The starting design was a 64-residue minibinder against RuvC, the bacterial enzyme that cleaves Holliday junctions.

Target: MGYGLVRAFDGGSSPGDFELVEYGALTTPAGEPLARRLLSLYSQLNALLDRFHPAEVVVEELFFNRNTTTAIAVGQARGVALLAAANHNLPVQEYTPLQVKQALAGYGRATKDQIQQMVKVLLDLDFIPKPDDAADALALAICHLRGRRFQNLLAEQTDY

Starting design: MSRRARSRRRQLRKAHALLAEERPKMSDGDFRRFREQLLGMILSGPDTDDPANEERAEDTLAIR

Here is the predicted structure of the unmutated complex.
Amino acid sequence: MGYGLVRAFDGGSSPGDFELVEYGALTTPAGEPLARRLLSLYSQLNALLDRFHPAEVVVEELFFNRNTTTAIAVGQARGVALLAAANHNLPVQEYTPLQVKQALAGYGRATKDQIQQMVKVLLDLDFIPKPDDAADALALAICHLRGRRFQNLLAEQTDY
Amino acid sequence: MSRRARSRRRQLRKAHALLAEERPKMSDGDFRRFREQLLGMILSGPDTDDPANEERAEDTLAIR
């Protein structure tokens, strides 16, 4: 499970207003029972939330896939993340891979490498973050921060 | 030069390098959309720092 923390200054939706805070991957020992691995993941997520006190959590929207074993494991890990956010009373937003590509690259057929290069440029880094899951999490954060300006504008127009 | 302006100049330099690298890999239409999106994001927003904004910074945790 990859994660990324991005700091945005109040009212900013521009990459110049974003700062990389932290990124990485949460891992669990492959030899442990599932329940203990999920507990470890939950503990690590709570520690991140306790350390950084984010204003919100963003997750990738679960995509239906015919690969049953991997999809179940991803869904379980994602559920633990949602539980940790709820435990801290944090709002959660979700985005699809297509929404991320459209928001960052302007077209939905952008390659994974192009998205990671965008993350490097938009956060003013000298390297592409590793592992790939961490770079993808940072892309997800940027997608949300850009969409937040649009969401605020839309709410003003549609609040009847 | 403000911190935000220095960051933007570095981002523009990196953006132009990326655009040059990606140009031969993309159709004209895809490249134009990519270029417009990338440069549009970098050039949006103010060039100057606002100390009040720095005091009100918020973090977003993304998980994938």

The binder's two helices lay against the target's Tyr107, Met118, Val121 and Asp124, while its C-terminal strand paired with two target strands, around Val6 and Val58. All structures and outcomes here were computed, not measured.

## Candidate 1

In p.Lys14Arg/p.Glu22Gly/p.Ile42Asn/p.Glu58Arg, the original Lys14 had formed salt bridges with target Asp124 and Asp126, Glu22 had hydrogen-bonded to target Gln114, Ile42 had grazed the surface, and Glu58 had paired with target Ala8. Predicted affinity was far lower. No reliable binding arrangement emerged, leaving the cause unclear.

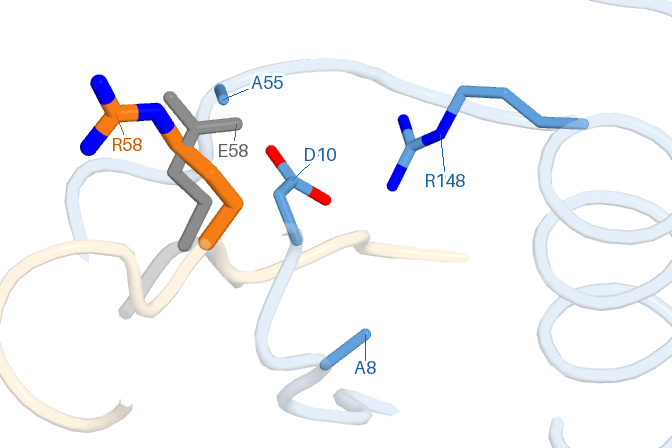
Position 58 in p.Glu58Arg is shown with target Ala8, Asp10 and Arg148 (old side chain gray, new orange, target blue). The close-ups each come from a single predicted structure, whose polar contacts are dashed; the description keeps to bonds found in a majority of the models.

## Candidate 2

The changes p.Ile42Thr/p.Asp59Ala/p.Arg64Asn replaced marginal Ile42 and two charged residues: Asp59 had bridged to target Arg7, and Arg64 to target Glu60, Asp133 and Asp136. The modelled interface deteriorated. Backbone pairing survived, but those salt bridges vanished, a plausible cause.

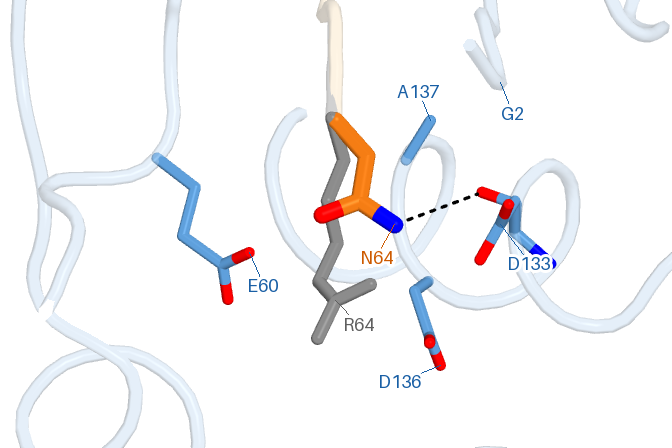
Target Glu60, Asp133 and Asp136 surround p.Arg64Asn.

## Candidate 3

Before p.Arg4Gln/p.Gln37Leu/p.Arg64Phe, Arg4 had bridged to target Asp17, Gln37 had hydrogen-bonded to target Ala103, and Arg64 had occupied the acidic cluster. The set was predicted to impair binding severely. All those polar side-chain bonds disappeared, and Phe64 probably sat poorly among carboxylates it could not neutralize.

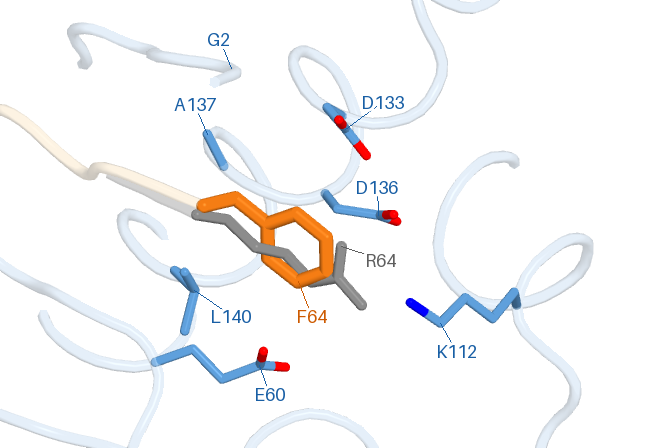
The change p.Arg64Phe appears with target Glu60, Asp133, Asp136 and Leu140.

## Candidate 4

Next came p.Asp30Glu/p.Met41Ile/p.Asp59Ala/p.Ala62Ile. Asp30 and Asp59 had bridged to target Arg109 and Arg7, Met41 had touched target Leu104 and Leu122, and Ala62 had nestled against target Ala137, Leu140 and Ala141. Predicted affinity was lower. Ile62 added packing against target Gly4 and Val58, perhaps too little to offset losing both salt bridges.

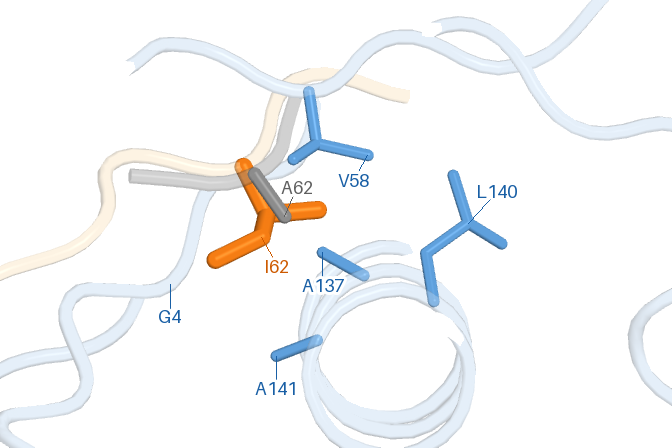
Target Gly4, Val58, Ala137 and Ala141 flank p.Ala62Ile.

## Candidate 5

With p.Phe34Leu/p.Met41Phe/p.Ile63Lys/p.Arg64His, the outgoing residues had contacted, respectively, the target's Tyr107 and Met118, Leu104 and Leu122, Leu45 and Ala81, and acidic cluster. The combination was predicted to impair binding. Phe41 reached more neighbors, but Leu34 lost target Tyr107 and His64 made no salt bridges. Lys63 also brought charge into greasy surroundings, probably at a cost.

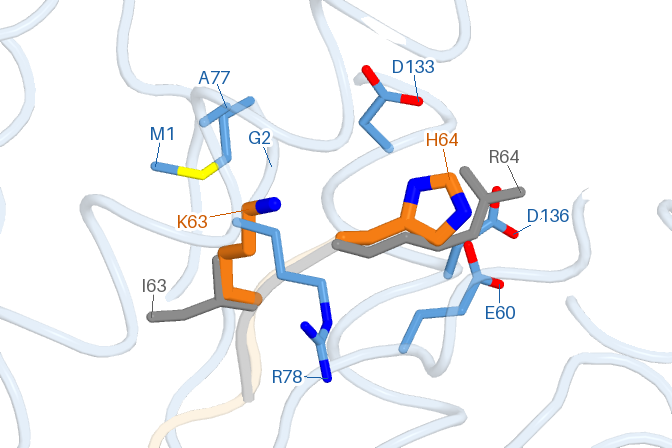
The pair p.Ile63Lys/p.Arg64His is drawn with target Met1, Glu60 and Asp136.

## Candidate 6

In p.Met41Ile/p.Asn53Phe/p.Ala57Ser/p.Asp59Leu, Met41 had rested on target Leu104 and Leu122, Asn53 and Ala57 on target Phe9, and Asp59 on target Arg7. Predicted affinity was essentially unchanged. Leu59 traded a salt bridge for packing that included target Leu5, Val21 and Phe52, while Ile41 lost contacts and Phe53 made little. Gains and losses may have cancelled.

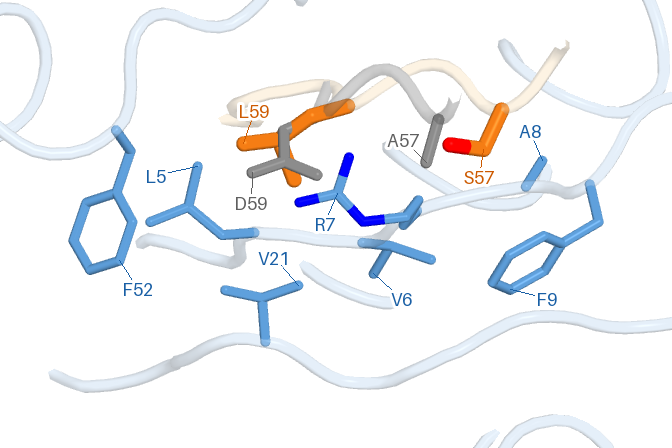
Target Leu5, Arg7, Phe9 and Phe52 accompany p.Ala57Ser/p.Asp59Leu.

## Candidate 7

The set p.Arg3Phe/p.Leu18His/p.Phe34Asp altered peripheral Arg3, Leu18 from beside target Val121, and Phe34 from against target Tyr107 and Met118. The modelled interface deteriorated sharply. No dependable pose remained, plausibly because two hydrophobic contacts had turned polar.

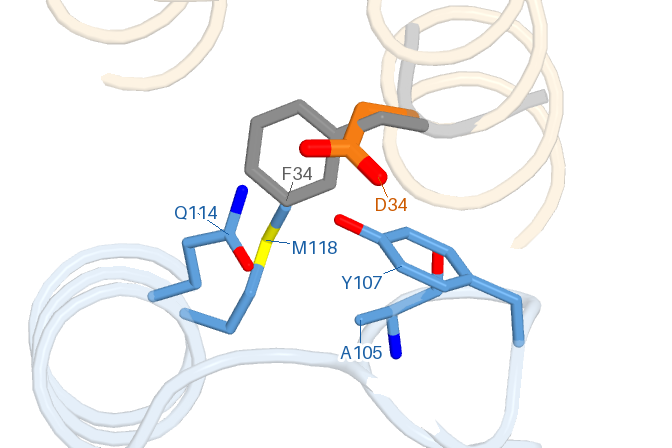
The site of p.Phe34Asp is shown with target Ala105, Tyr107 and Met118.

## Candidate 8

Before p.Met41Ile/p.Glu58Arg/p.Thr60Val, Met41 had touched target Leu104 and Leu122, Glu58 had lain against target Ala55, and Thr60 had hydrogen-bonded to target Glu56. Predicted affinity was higher, making this the running best. Val60, shaped like threonine but without its hydroxyl, packed against target Val58, His144 and Leu145. That nonpolar fit may have outweighed Ile41's reduced contacts and Arg58's closeness to positive target Arg148.

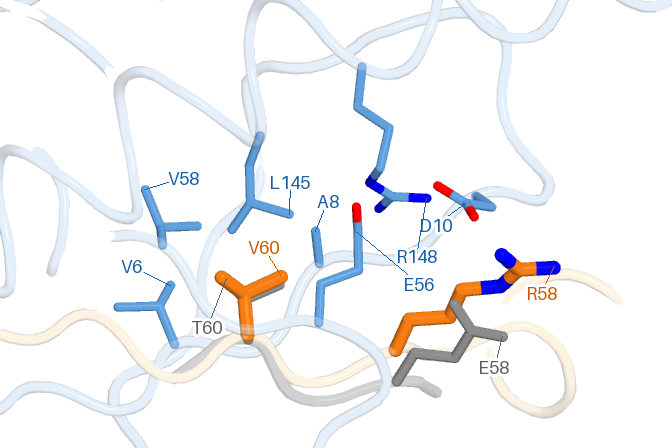
The pair p.Glu58Arg/p.Thr60Val appears with target Glu56, Val58, Leu145 and Arg148.

## Candidate 9

On that background came p.Gln37Ser/p.Asp59Leu/p.Ile63Val. Gln37 had bonded to target Ala103, Asp59 had bridged to target Arg7, and Ile63 had touched target Met1, Leu45 and Ala81. These changes were predicted to improve binding and were carried forward. Ser37 bonded to target Leu104's backbone, Val63 contacted target Met1 and Val59, and Leu59 filled the patch around target Leu5, Val21 and Phe52. That burial probably helped, although candidate 6 had included it without a net gain.

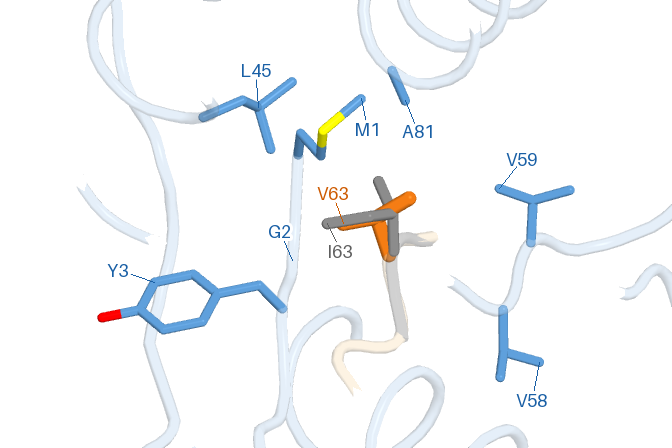
Target Met1, Leu45, Val59 and Ala81 surround p.Ile63Val.

## Candidate 10

In p.Ile42Leu/p.Gly45Ser/p.Glu54Ile/p.Leu59Ile, Ile42 and Glu54 had been marginal, Gly45's backbone had bonded to target Ser14, and Leu59 had filled its patch. Predicted affinity fell. Ser45 lost the bond, and Ile59 no longer reached target Val6 or Phe52, suggesting that side-chain branching mattered as well as size.

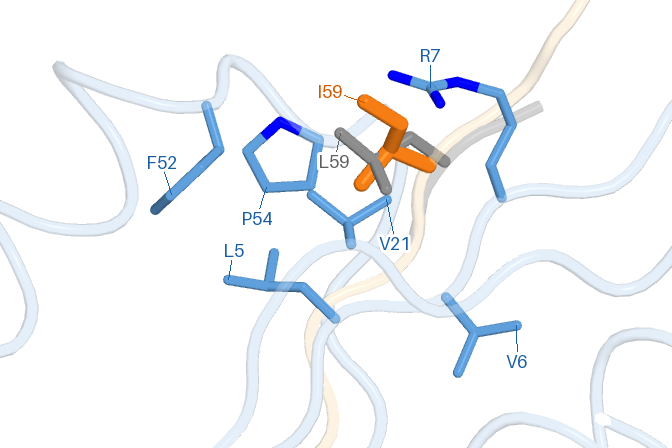
The change p.Leu59Ile is drawn with target Leu5, Val6, Val21 and Phe52.

## Candidate 11

The changes p.Arg4His/p.Glu21Arg/p.Asn53Gly removed Arg4's bridge to target Asp17, Glu21, which had no steady partner, and Asn53's contact with target Phe9. The modelled interface held level. His4 hydrogen-bonded to target Asp17 and Arg21 bridged to target Asp113, perhaps merely replacing what was lost.

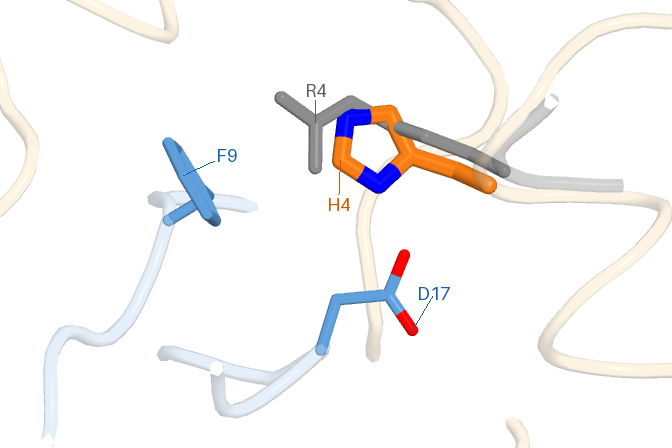
Target Phe9 and Asp17 lie beside p.Arg4His.

## Candidate 12

Before p.Lys14Ile/p.Met26Trp/p.Ile42Ser, Lys14 had engaged target Asp124 and Asp126, Met26 had leaned on target Tyr107, and Ile42 had brushed target Leu122. Predicted affinity was much lower. The binder found no trustworthy placement; losing Lys14's charge was a plausible but unisolated cause.

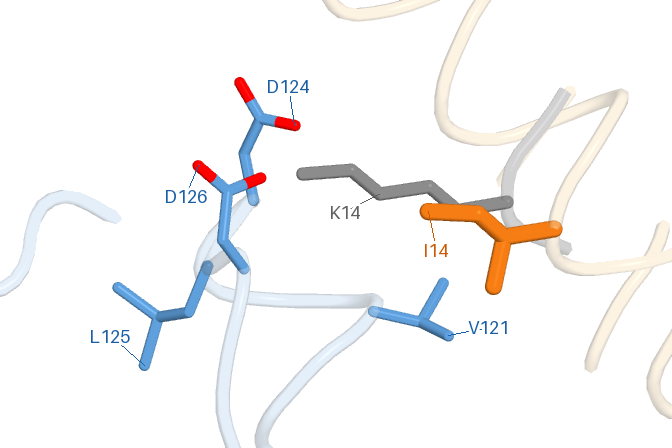
The site of p.Lys14Ile appears with target Val121, Asp124 and Asp126.

## Candidate 13

In p.Arg4His/p.Ser7Leu/p.Asn53Gly/p.Ala57Ser, Arg4 had bridged to target Asp17, Ser7 had bonded to target Asp124, and Asn53 and Ala57 had touched target Phe9. The modelled interface improved, giving a new running best. His4 bonded to target Asp17, Leu7 packed between target Asp17 and Asp124, Gly53 made no steady contact, and Ser57 kept alanine's neighbors. Since candidate 11 had shared His4 and Gly53, the gain possibly came from Leu7 or Ser57.

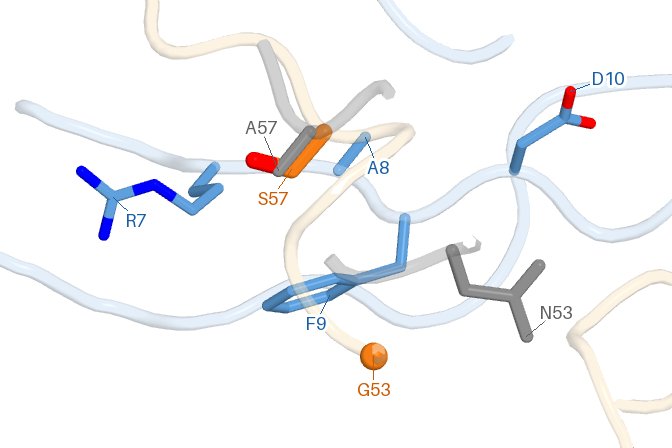
The pair p.Asn53Gly/p.Ala57Ser is shown with target Arg7, Phe9 and Asp10.

## Candidate 14

The set p.Arg9Gln/p.Glu21Arg/p.Glu36Arg replaced three residues lacking steady target contacts. Predicted affinity stayed about the same. Only Arg21 engaged, bridging to target Asp113 and touching target Gln117; exposed salt bridges often add little because water competes for both charges.

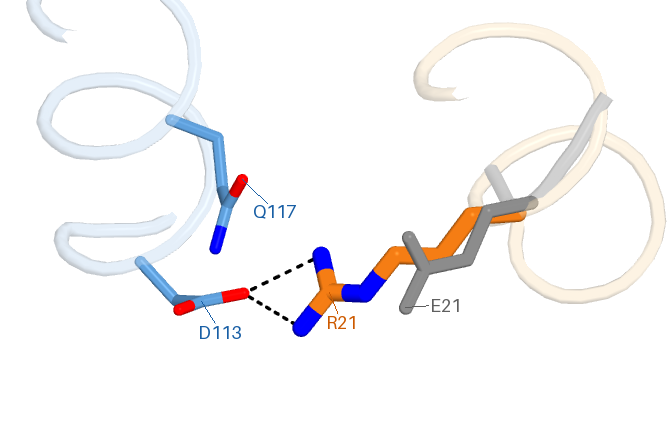
Target Asp113 and Gln117 face p.Glu21Arg.

## Candidate 15

Likewise, p.Ala17Arg/p.Glu21Arg/p.Asp28Pro altered positions without regular target partners. No clear effect on binding was predicted. Arg17 and Pro28 stayed unengaged, while Arg21 again reached target Asp113, reinforcing the impression that this bridge was worth little.

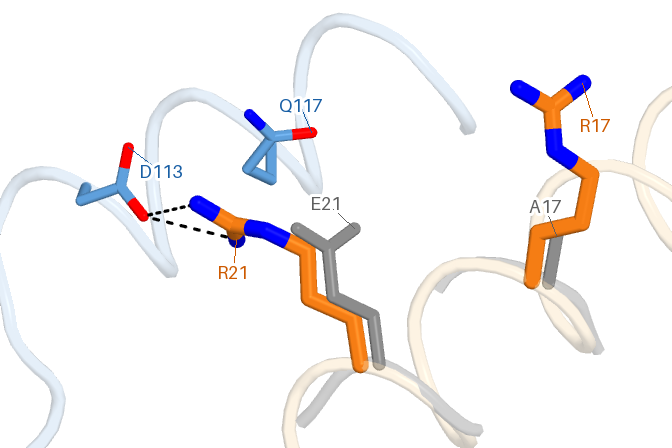
The pair p.Ala17Arg/p.Glu21Arg appears with target Asp113 and Gln117.

## Candidate 16

Before p.Ile41Tyr/p.Ser44Leu/p.Pro46Ala/p.Leu59Trp, Ile41 had touched target Phe18, Leu104 and Leu122, Ser44 had skimmed a target loop, Pro46 had rested on target Phe9 through Gly11, and Leu59 had occupied its patch. The set was predicted to impair binding. Tyr41 and Leu44 gained contacts and the binder's loop found new partners, but Trp59 lost target Leu5 and Val6, perhaps being too bulky to settle in.

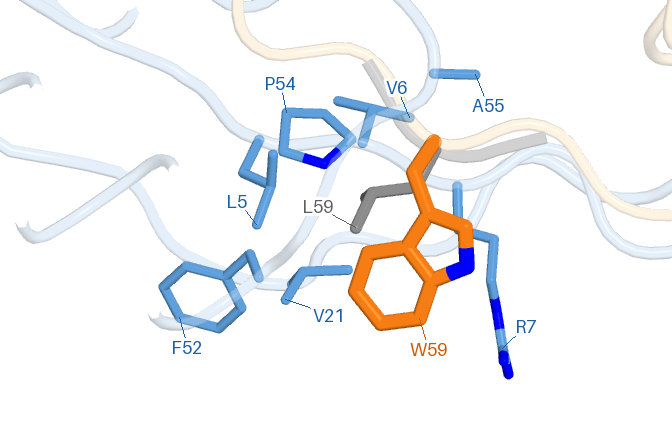
Target Leu5, Val6, Val21 and Phe52 surround p.Leu59Trp.

## Candidate 17

In p.Met26Thr/p.Val60Ile/p.Leu61His/p.Val63His, Met26 had touched target Tyr107, while the other three had paired with the target's strands and packed against nonpolar residues. The modelled interface deteriorated. Thr26 bonded to target Gln114, but all three strand positions lost their backbone pairing. Ile60 took over Leu61's partners, target Leu5 and Leu49, suggesting that the strand had slipped out of register.

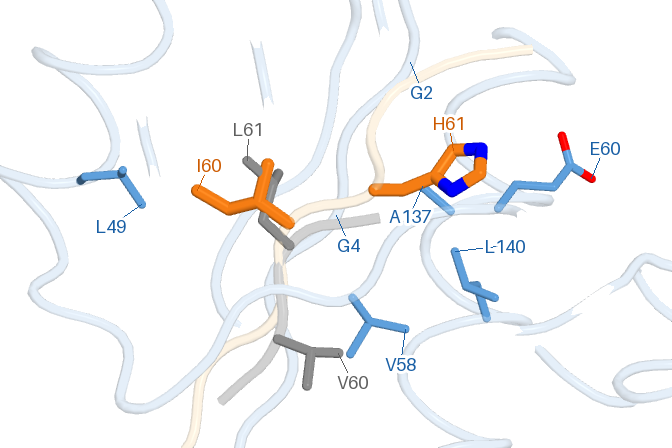
With the old binder overlaid on the new pose, p.Val60Ile/p.Leu61His appears beside target Leu49, Val58 and Leu140.

## Candidate 18

The changes p.His4Lys/p.Phe34Lys/p.Ser57Lys replaced His4, bonded to target Asp17; Phe34, against target Ala105, Tyr107 and Met118; and Ser57, beside target Arg7 and Phe9. Predicted affinity was lower. Lys4 lost the bond, Lys34 packed less extensively, and Lys57 put positive charge beside target Arg7; any could have contributed.

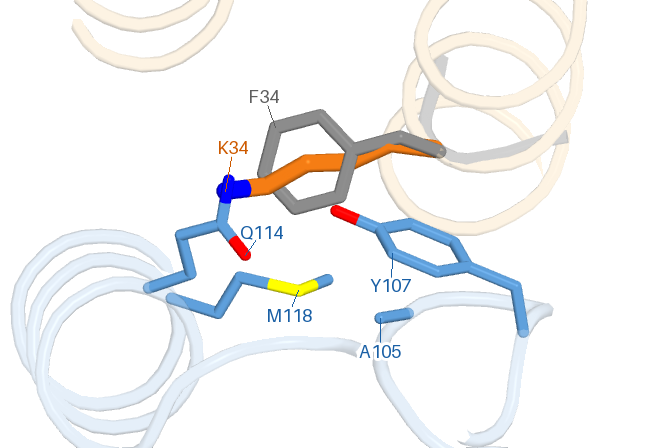
The change p.Phe34Lys is drawn with target Ala105, Tyr107 and Met118.

## What the predictions favor

Candidate 13, which also carried the changes from candidates 8 and 9, was the overall best, with a confidently modelled interface and far higher predicted affinity than the start.

Final design: MSRHARLRRRQLRKAHALLAEERPKMSDGDFRRFRESLLGIILSGPDTDDPAGEERSRLVLAVR

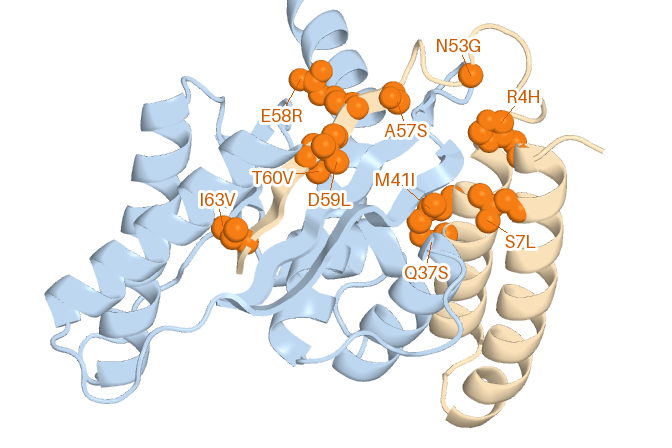
The final complex shows the target in pale blue, the binder in pale orange and the changed side chains as orange spheres.

Because changes always came in groups, each position's role remained an inference. The predictions favored a binder strand held in register, with a moderately sized nonpolar core: Leu59 against target Leu5, Val21 and Phe52, followed by Val60, Leu61, Ala62 and Val63. They favored ending it with Arg64 among target Glu60, Asp133 and Asp136.

On the binder's helices, they favored Lys14 at target Asp124 and Asp126, Phe34 against target Tyr107 and Met118, and aliphatic residues at 18, 38 and 41 along the surface around target Val121 and Leu122. An added salt bridge from position 21 brought no evident benefit. The patterns to avoid were those accompanying lower predicted affinity: replacing Lys14, Phe34 or Arg64, putting alanine, isoleucine or tryptophan at 59, and introducing polar or charged side chains at 61 or 63.